A small helical binder faces a mixed chemical problem on this Smr/MutS family protein from Beijerinckiaceae. The site combines greasy side chains on strands with charged residues and exposed backbone in loops. Covering the greasy groups sheds water favorably, but each polar group buried along the way needs a new partner. Nothing here is measured in a lab: structures and outcomes alike are computed.

The target sequence is MIDLHGLRRQEAFIALRHFLSRAQRDGARLVLVVTGKGERGGAEDAESGVLRRNVPHWLRAAEYNAIVVGFEEATRSHGGAGALYVRLRRRDRAPRGMQSP

The starting design, a 76-residue minibinder, is MIAEARRLIRELREALRTGDRKGFIRLMNELMRVINRLIDAEDEGELSEEEKRALAEIVRKALDLALAYAEVFASQ

Predicted complex (target, then binder):
């Protein structure tokens, strides 16, 4: 799991990229990402709202085509999602017999 | 692995009740590792029908716990 809440937009972008790349390399098929909703803390927390809106957009970008199969936000009853799960594309099955970090 | 995952879910619920943020993160990382090993075992045809059903339930519970984490710890 990675928790992005409280990070500035560019810091969150970099951290998410590294996390997903590392998780895929380690053979993970499913990971959890926490963005924070920002909505419940009032309108003051525009940065959490920025991450909540931007993370889905980033995951759709072409740079993730080799990493991300799909993702789903973890809330359906409210306007704000505080977490999502990401399905990762299987790379080579390196962990099964090849000792590639 | 199913029993370990269920134990971790119980511990995650306790971490939420006690406000143990660091403990929650550690336990969730352990649970996600167990889940990913179960997914690999499923792909290899190594899970019984009972275990496949349990894995689906465990994945849903992990997602529910991530939502609860966001509500309790990630400033909403």
């Amino acid at each position: 799991m990675i928790d992005l809440h409280g990070l500035r937009r560019q810091e969150a972008f970099i951290a998410l990229r590294h996390f997903l790349s590392r998780a895929q390399r380690d053979g993970a098929r499913l990971v959890l990402v926490v963005t924070g909703k920002g909505e419940r803390g009032g309108a003051e927390d525009a940065e959490s709202g920025v991450l909540r809106r931007n993370v889905p957009h980033w995951l759709r970008a072409a740079e993730y085509n080799a990493i991300v199969v799909g993702f789903e936000e973890a809330t359906r009853s409210h306007g704000g999602a505080g977490a999502l799960y990401v399905r990762l594309r299987r790379r080579d099955r390196a962990p099964r017999g090849m000792q590639s970090p | 692995m199913i029993a370990e995952a269920r134990r971790l879910i119980r511990e995650l619920r306790e971490a939420l009740r006690t406000g143990d943020r660091k403990g929650f993160i550690r336990l969730m990382n352990e649970l996600m590792r167990v889940i990913n090993r179960l997914i690999d075992a499923e792909d290899e045809g190594e899970l019984s029908e009972e275990e496949k059903r349990a894995l689906a339930e465990i994945v849903r519970k992990a997602l529910d716990l991530a939502l609860a984490y966001a509500e309790v710890f990630a400033s909403q």

The binder meets the target mainly through its second and third helices. Each trial mutates the best design so far and is compared with it.

Trial 1 makes M32A in helix 2, and the binder is probably weaker. Methionine lies against the target's L30, V31 and L32, whereas alanine keeps no steady contact, presumably leaving this greasy patch poorly covered. The starting design stays.

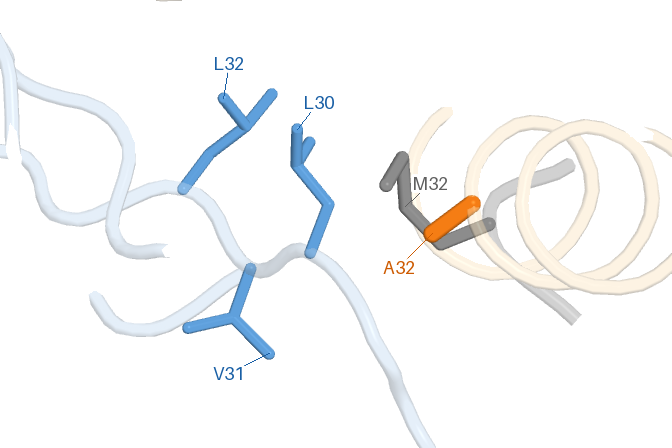
M32A beside the target's L30, V31 and L32, with the old side chain gray, the new one orange and target residues blue. In every panel, a dashed line is a polar contact in that particular model; a bond that most other predictions lack is treated as absent in the text.

Trial 2 combines D43E in helix 2 with S75H in the loop after helix 3, and predicted affinity rises. Aspartate forms salt bridges with the target's R29 and R90; glutamate here keeps only R29. Histidine grazes the target's H5, where serine had no steady partner, and the binder's L67 gains contacts with the target's R76 and G82. This trial cannot divide the credit, and both mutations are carried forward.

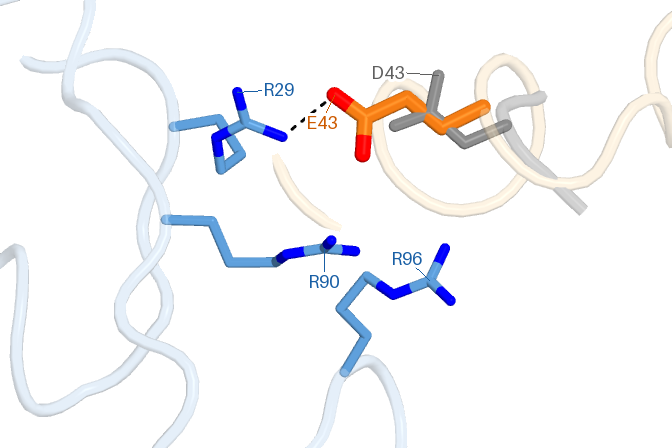
D43E near the target's R29, R90 and R96.

Trial 3 pairs N36Y in helix 2 with L67W in helix 3, and predicted binding declines steeply. Asparagine had hydrogen-bonded to the target's backbone at R29 and L30, while leucine rested on its A74, R76, G82 and A83. Either large ring might crowd the interface, but the variant cannot be placed with confidence. The pair is discarded.

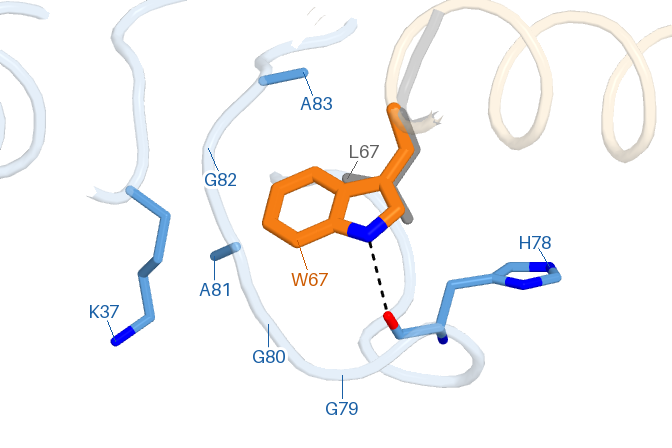
L67W near the target's K37 and residues H78 to A83.

Trial 4 introduces I35Y and E44Q in helix 2, and the modelled hold becomes much looser. Position 44 has no steady contact either way. Tyrosine presses on the target's L30, which isoleucine only brushed, but the binder's M32, N36 and I39 each lose a contact with L30 or V31. The ring may push its neighbors away, though its effect is not isolated. Neither mutation is kept.

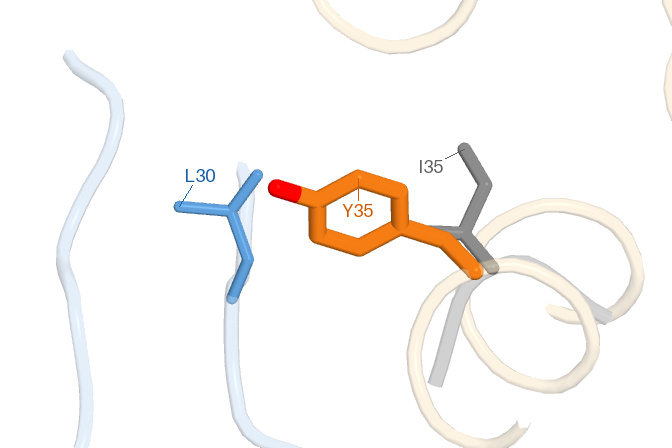
I35Y beside the target's L30.

Trial 5 makes A62T in helix 3, and engagement with the target is predicted to strengthen. Alanine skims the target's L32, and threonine also reaches lightly to its Y85. That tyrosine gains packing from the binder's M32 and V59, plus a hydrogen bond to the V59 backbone. The small addition may help by settling its neighbors around the ring. T62 joins the best design so far.

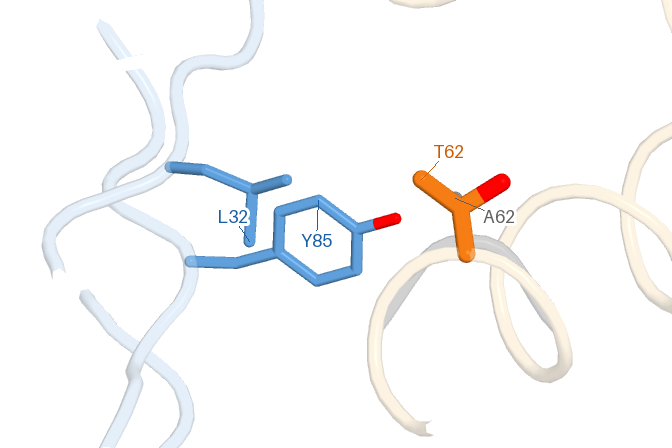
A62T beside the target's L32 and Y85.

Trial 6 combines M28R in helix 2 with A74S in the binder's end loop, and predicted binding deteriorates sharply. Methionine had covered the target's M1 and L32, and alanine its H5; neither replacement holds a steady contact. The binder shifts, and its N29 loses a hydrogen bond to the target's M1 backbone. Charge on a greasy patch is a plausible cause, but serine may contribute. Both are dropped.

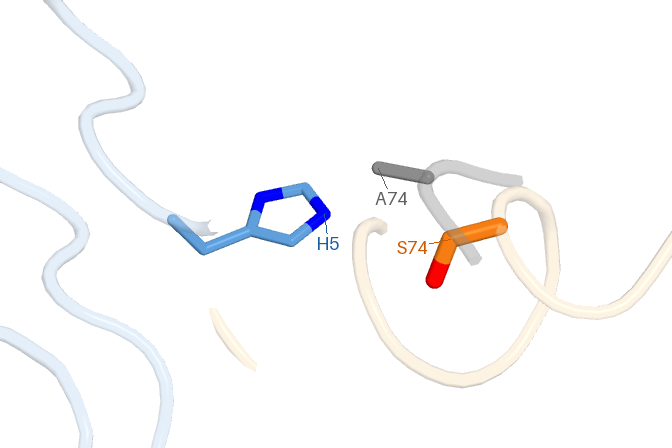
A74S near the target's H5, with the earlier binder laid onto the variant's pose.

Trial 7 makes L67E, and the binder is probably stronger. Leucine only packed against the target's A74 and G82. Glutamate still touches that alanine, reaches A81, forms a salt bridge with K37 and hydrogen-bonds to the backbone of G82 and A83. The binder's A74 also gains a backbone hydrogen bond with K37. A carboxylate appears to suit this recess, where backbone donors and a positive charge sit together. E67 is carried forward.

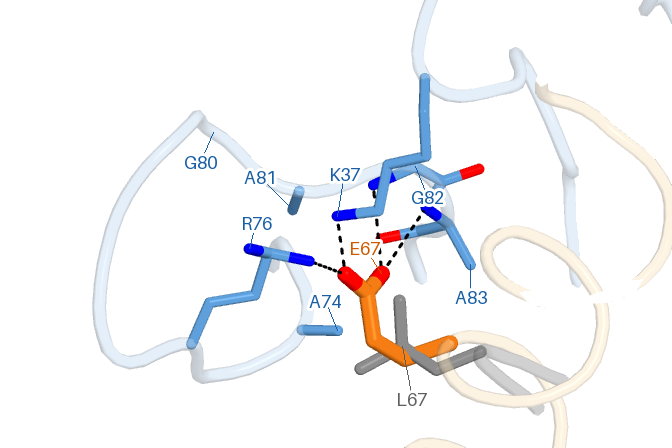
L67E among the target's K37, A74, G82 and A83.

Trial 8 restores aspartate with E43D, and predicted affinity holds. Glutamate, by now paired with both R29 and R90 of the target, gives way to a shorter acid that retains only R29. The second salt bridge seems to matter little, which hints that S75H contributed to the gain in trial 2. E43 stays.

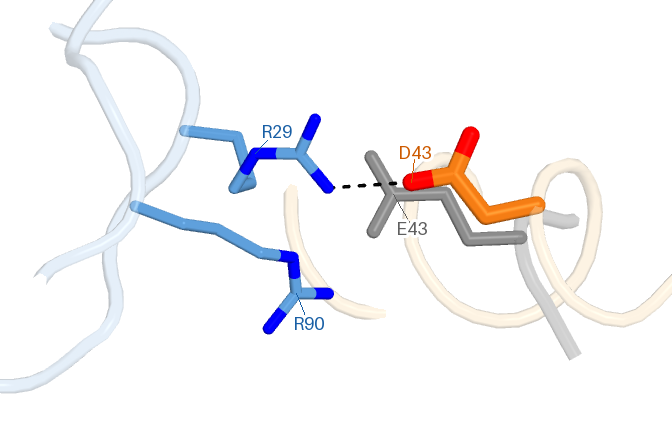
E43D near the target's R29 and R90.

Trial 9 pairs Y69N with A70E in helix 3, and predicted binding falls far below the best design so far. Tyrosine covers the target's M1, D3 and V34 and hydrogen-bonds to D3; asparagine keeps none of this. Position 70 trades the target's K37 and G82 for V34 and G36, while the binder's E67 loses its bond to G82. Lost aromatic packing and a poorly placed acid could both contribute. The pair is rejected.

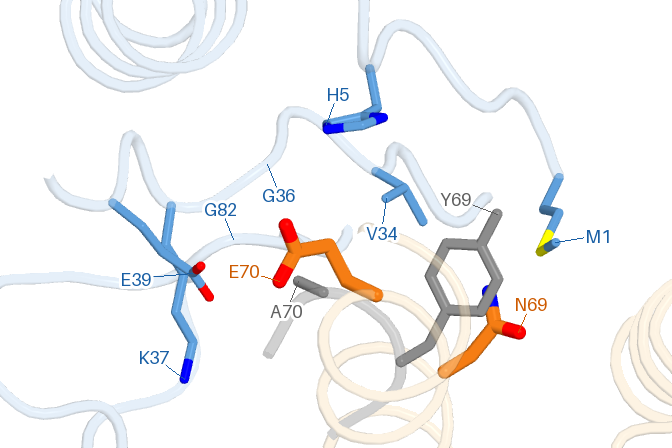
Y69N and A70E near the target's M1, V34, G36, K37 and G82.

Trial 10 makes A66L in helix 3, and the modelled hold loosens greatly. Alanine touches only the target's L32, while leucine also reaches M1, V34 and A83. Yet the binder's M32 and V59 lose interactions with the target's Y85. More contact at one position can cost contact elsewhere, here perhaps because leucine props the helix away. Alanine stays.

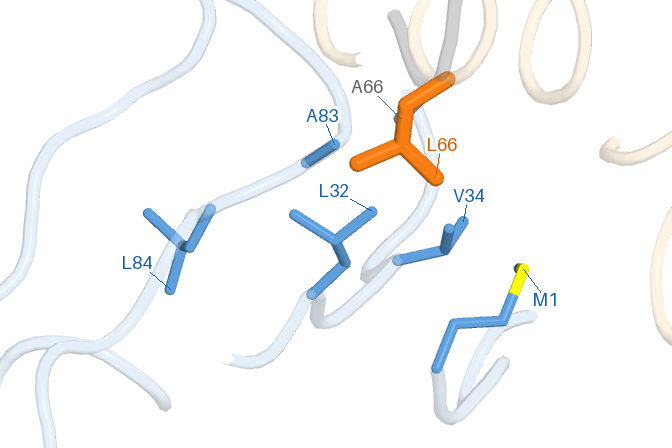
A66L among the target's M1, L32, V34 and A83.

Trial 11 makes Y69W, and the variant's engagement likely fades. Tryptophan still lies against the target's D3 and V34 but loses M1 and the hydrogen bond to D3. An aromatic ring alone seems insufficient: tyrosine's shape and hydroxyl probably both count. Y69 is retained.

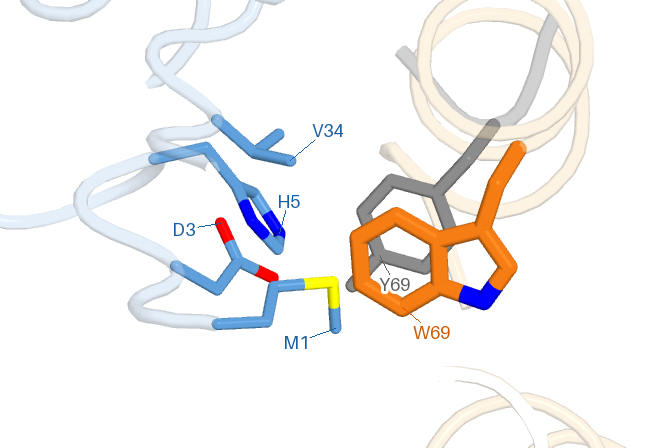
Y69W near the target's M1, D3, H5 and V34.

Trial 12 makes N36D, and predicted binding worsens greatly. Like asparagine, aspartate touches the target's A28 and hydrogen-bonds to the backbone of R29 and L30, so these contacts do not explain the drop. Some packing is lost elsewhere, and a charge may be costly to bury where a neutral amide fits. N36 remains.

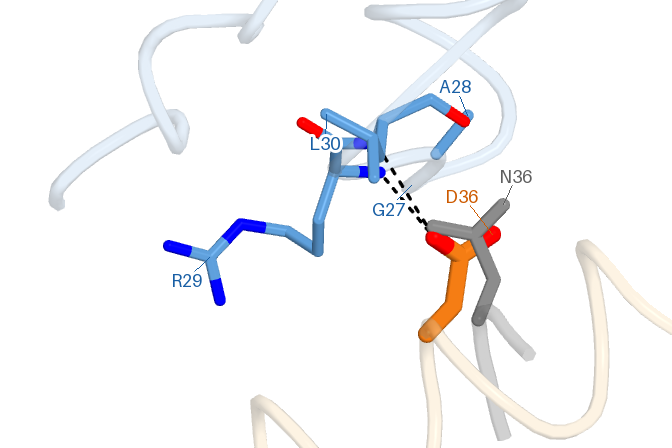
N36D beside the target's A28, R29 and L30.

Trial 13 combines M32Y with E71R in helix 3, and the binder is probably much weaker. Methionine had fitted among the target's L30, V31, L32 and Y85, and glutamate lay against its K37. A rigid ring could crowd the first site, or arginine could repel the lysine, but no reliable pose emerges to distinguish these explanations. Both mutations are discarded.

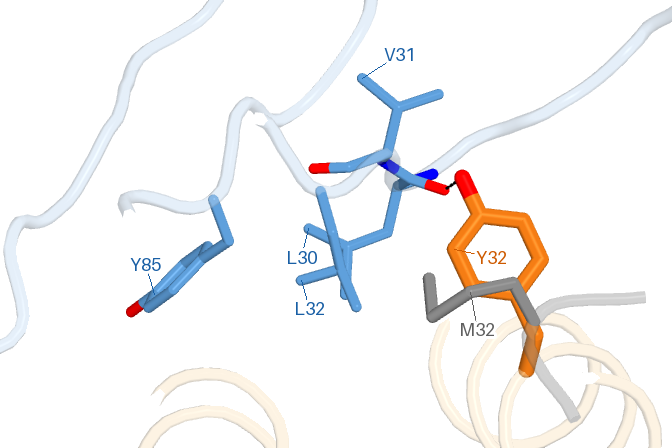
M32Y near the target's L30, V31, L32 and Y85.

Trial 14 makes N36M, and predicted affinity plunges. The complex is too uncertain to show new contacts, but methionine cannot replace asparagine's hydrogen bonds to the target's backbone. Together with N36D, this suggests that the position needs a compact, neutral, polar group. Asparagine stays.

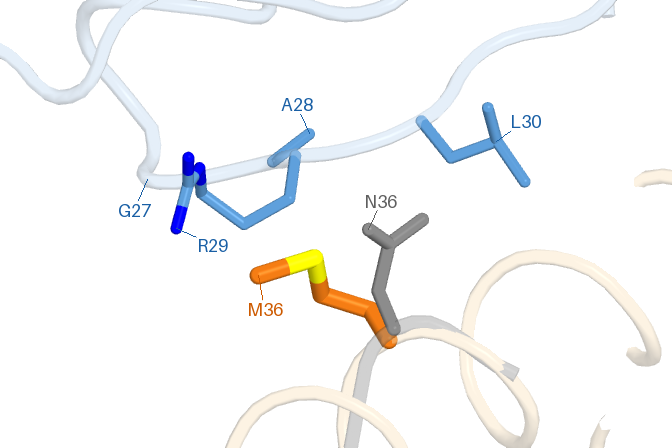
N36M near the target's A28, R29 and L30, with the variant laid onto the earlier design's pose.

Trial 15 makes L63N in helix 3, and predicted binding declines severely. Leucine spans the target's E72, A74, L84 and Y85. Asparagine keeps only the alanine and tyrosine, and a backbone hydrogen bond to Y85 evidently fails to compensate. A polar amide probably covers this surface poorly, so leucine is kept.

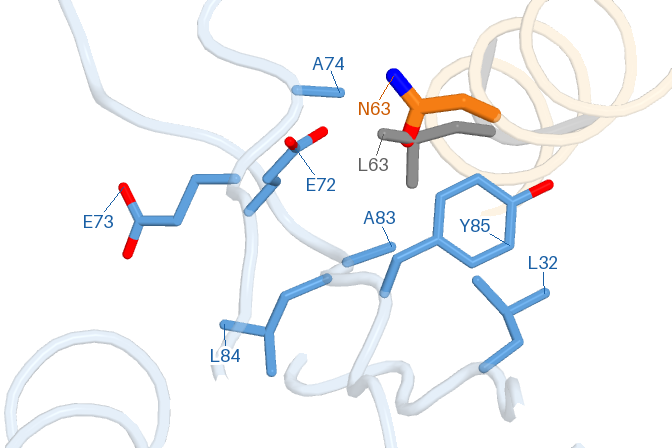
L63N among the target's E72, A74, L84 and Y85.

Trial 16 makes A66P, and the modelled hold is far looser. Proline keeps alanine's contact with the target's L32 and adds A83, but the binder's L63 loses the target's E72 and L84. Proline lacks the backbone NH a helix needs and may distort it; like leucine, it also takes more room than alanine. A66 stays.

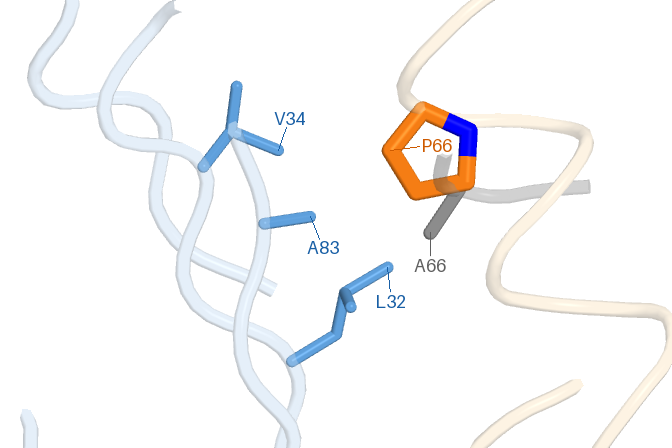
A66P beside the target's L32, V34 and A83.

Trial 17 pairs E43L with F73L at the end of helix 3, and engagement likely remains steady. L43 gives up salt bridges with the target's R29 and R90 and simply leans on R29. Position 73 exchanges a backbone hydrogen bond to the target's H5 for packing. Both positions seem tolerant, although opposing effects could cancel. Neither mutation is adopted.

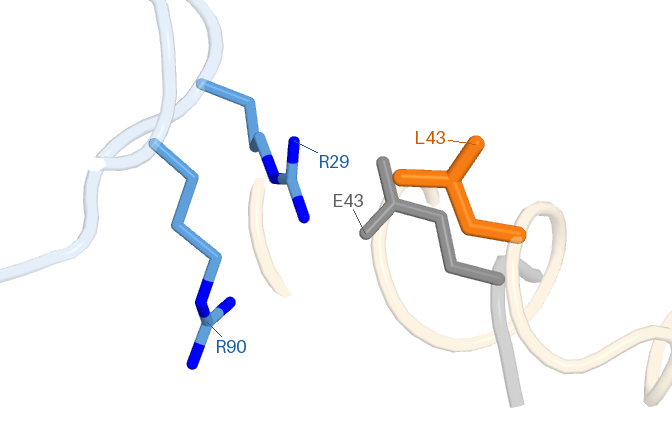
E43L near the target's R29 and R90.

Trial 18 combines L63M with H75N, and predicted binding deteriorates. Methionine keeps the target's A74 and Y85 and gains L32, but releases E72 and L84, while the binder's M32 and V59 lose Y85. Position 75 moves from the target's K37 to its R40. Leucine's branched shape may fit better, but the loop mutation could share responsibility. The pair is dropped.

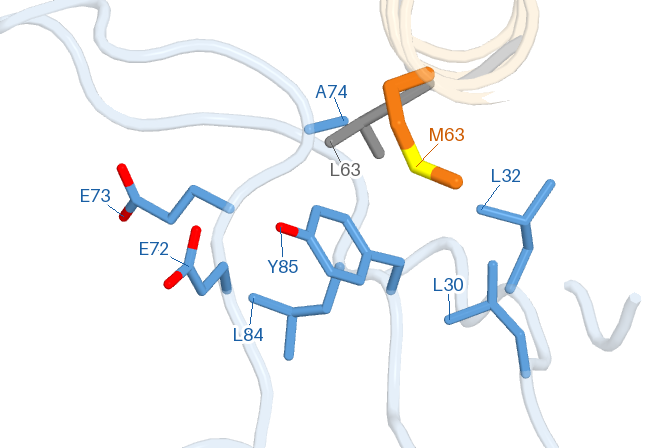
L63M among the target's L32, E72, A74, L84 and Y85.

Trial 19 makes F73H, and the binder is probably no different in strength. Histidine only grazes the target's H5, without the backbone hydrogen bond seen with phenylalanine. As trial 17 also suggests, little seems to depend on this side chain. F73 stays.

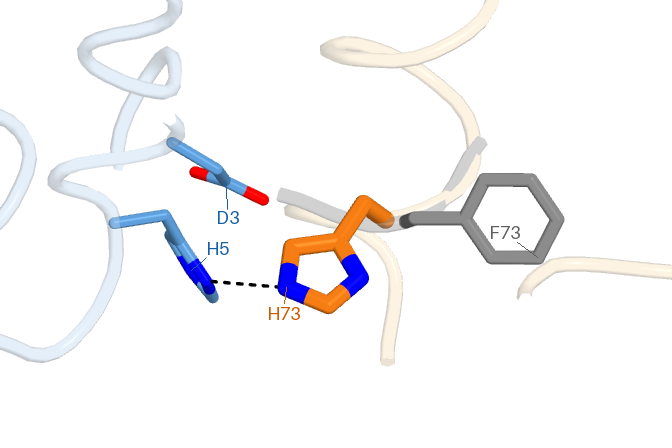
F73H near the target's D3 and H5.

The best design overall comes from trial 7 and carries D43E, A62T, L67E and S75H. Its interface is modelled confidently, and it is predicted to bind far better than the starting design.

Its sequence is MIAEARRLIRELREALRTGDRKGFIRLMNELMRVINRLIDAEEEGELSEEEKRALAEIVRKTLDLAEAYAEVFAHQ

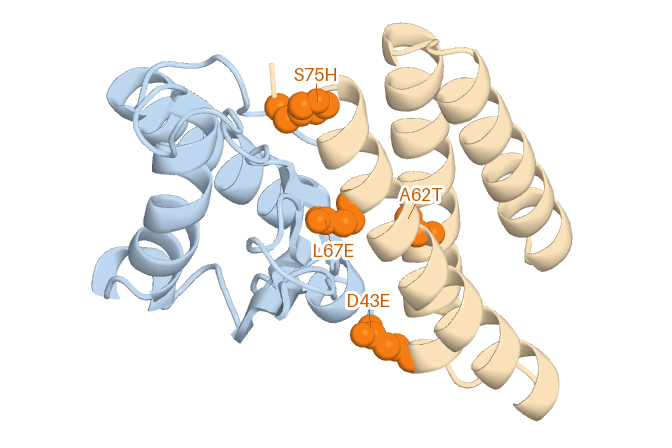
The final complex, with the target pale blue, the binder pale orange and side chains that differ from the start as orange spheres.

Against this target, the predictions favor a closely fitted nonpolar center with well-placed polar partners around it. The binder's M32 and L63, and probably M28, cover the greasy surface around the target's L32 and Y85, with a small threonine at binder position 62 and alanine at 66. The polar anchors are the binder's N36, a neutral amide against the target's R29 and L30 backbone; E67, an acid meeting the target's K37 and its G82 and A83 backbone; and Y69, which combines packing with a hydrogen bond to the target's D3. Binder positions 43 and 73 appear forgiving.

The predictions disfavor shrinking M32, making position 63 polar, putting leucine or proline at 66, and replacing N36 or Y69, even with close relatives. Large rings at binder positions 32, 35 and 67 and a positive charge at 28 also warrant caution, though each is tested only alongside another mutation.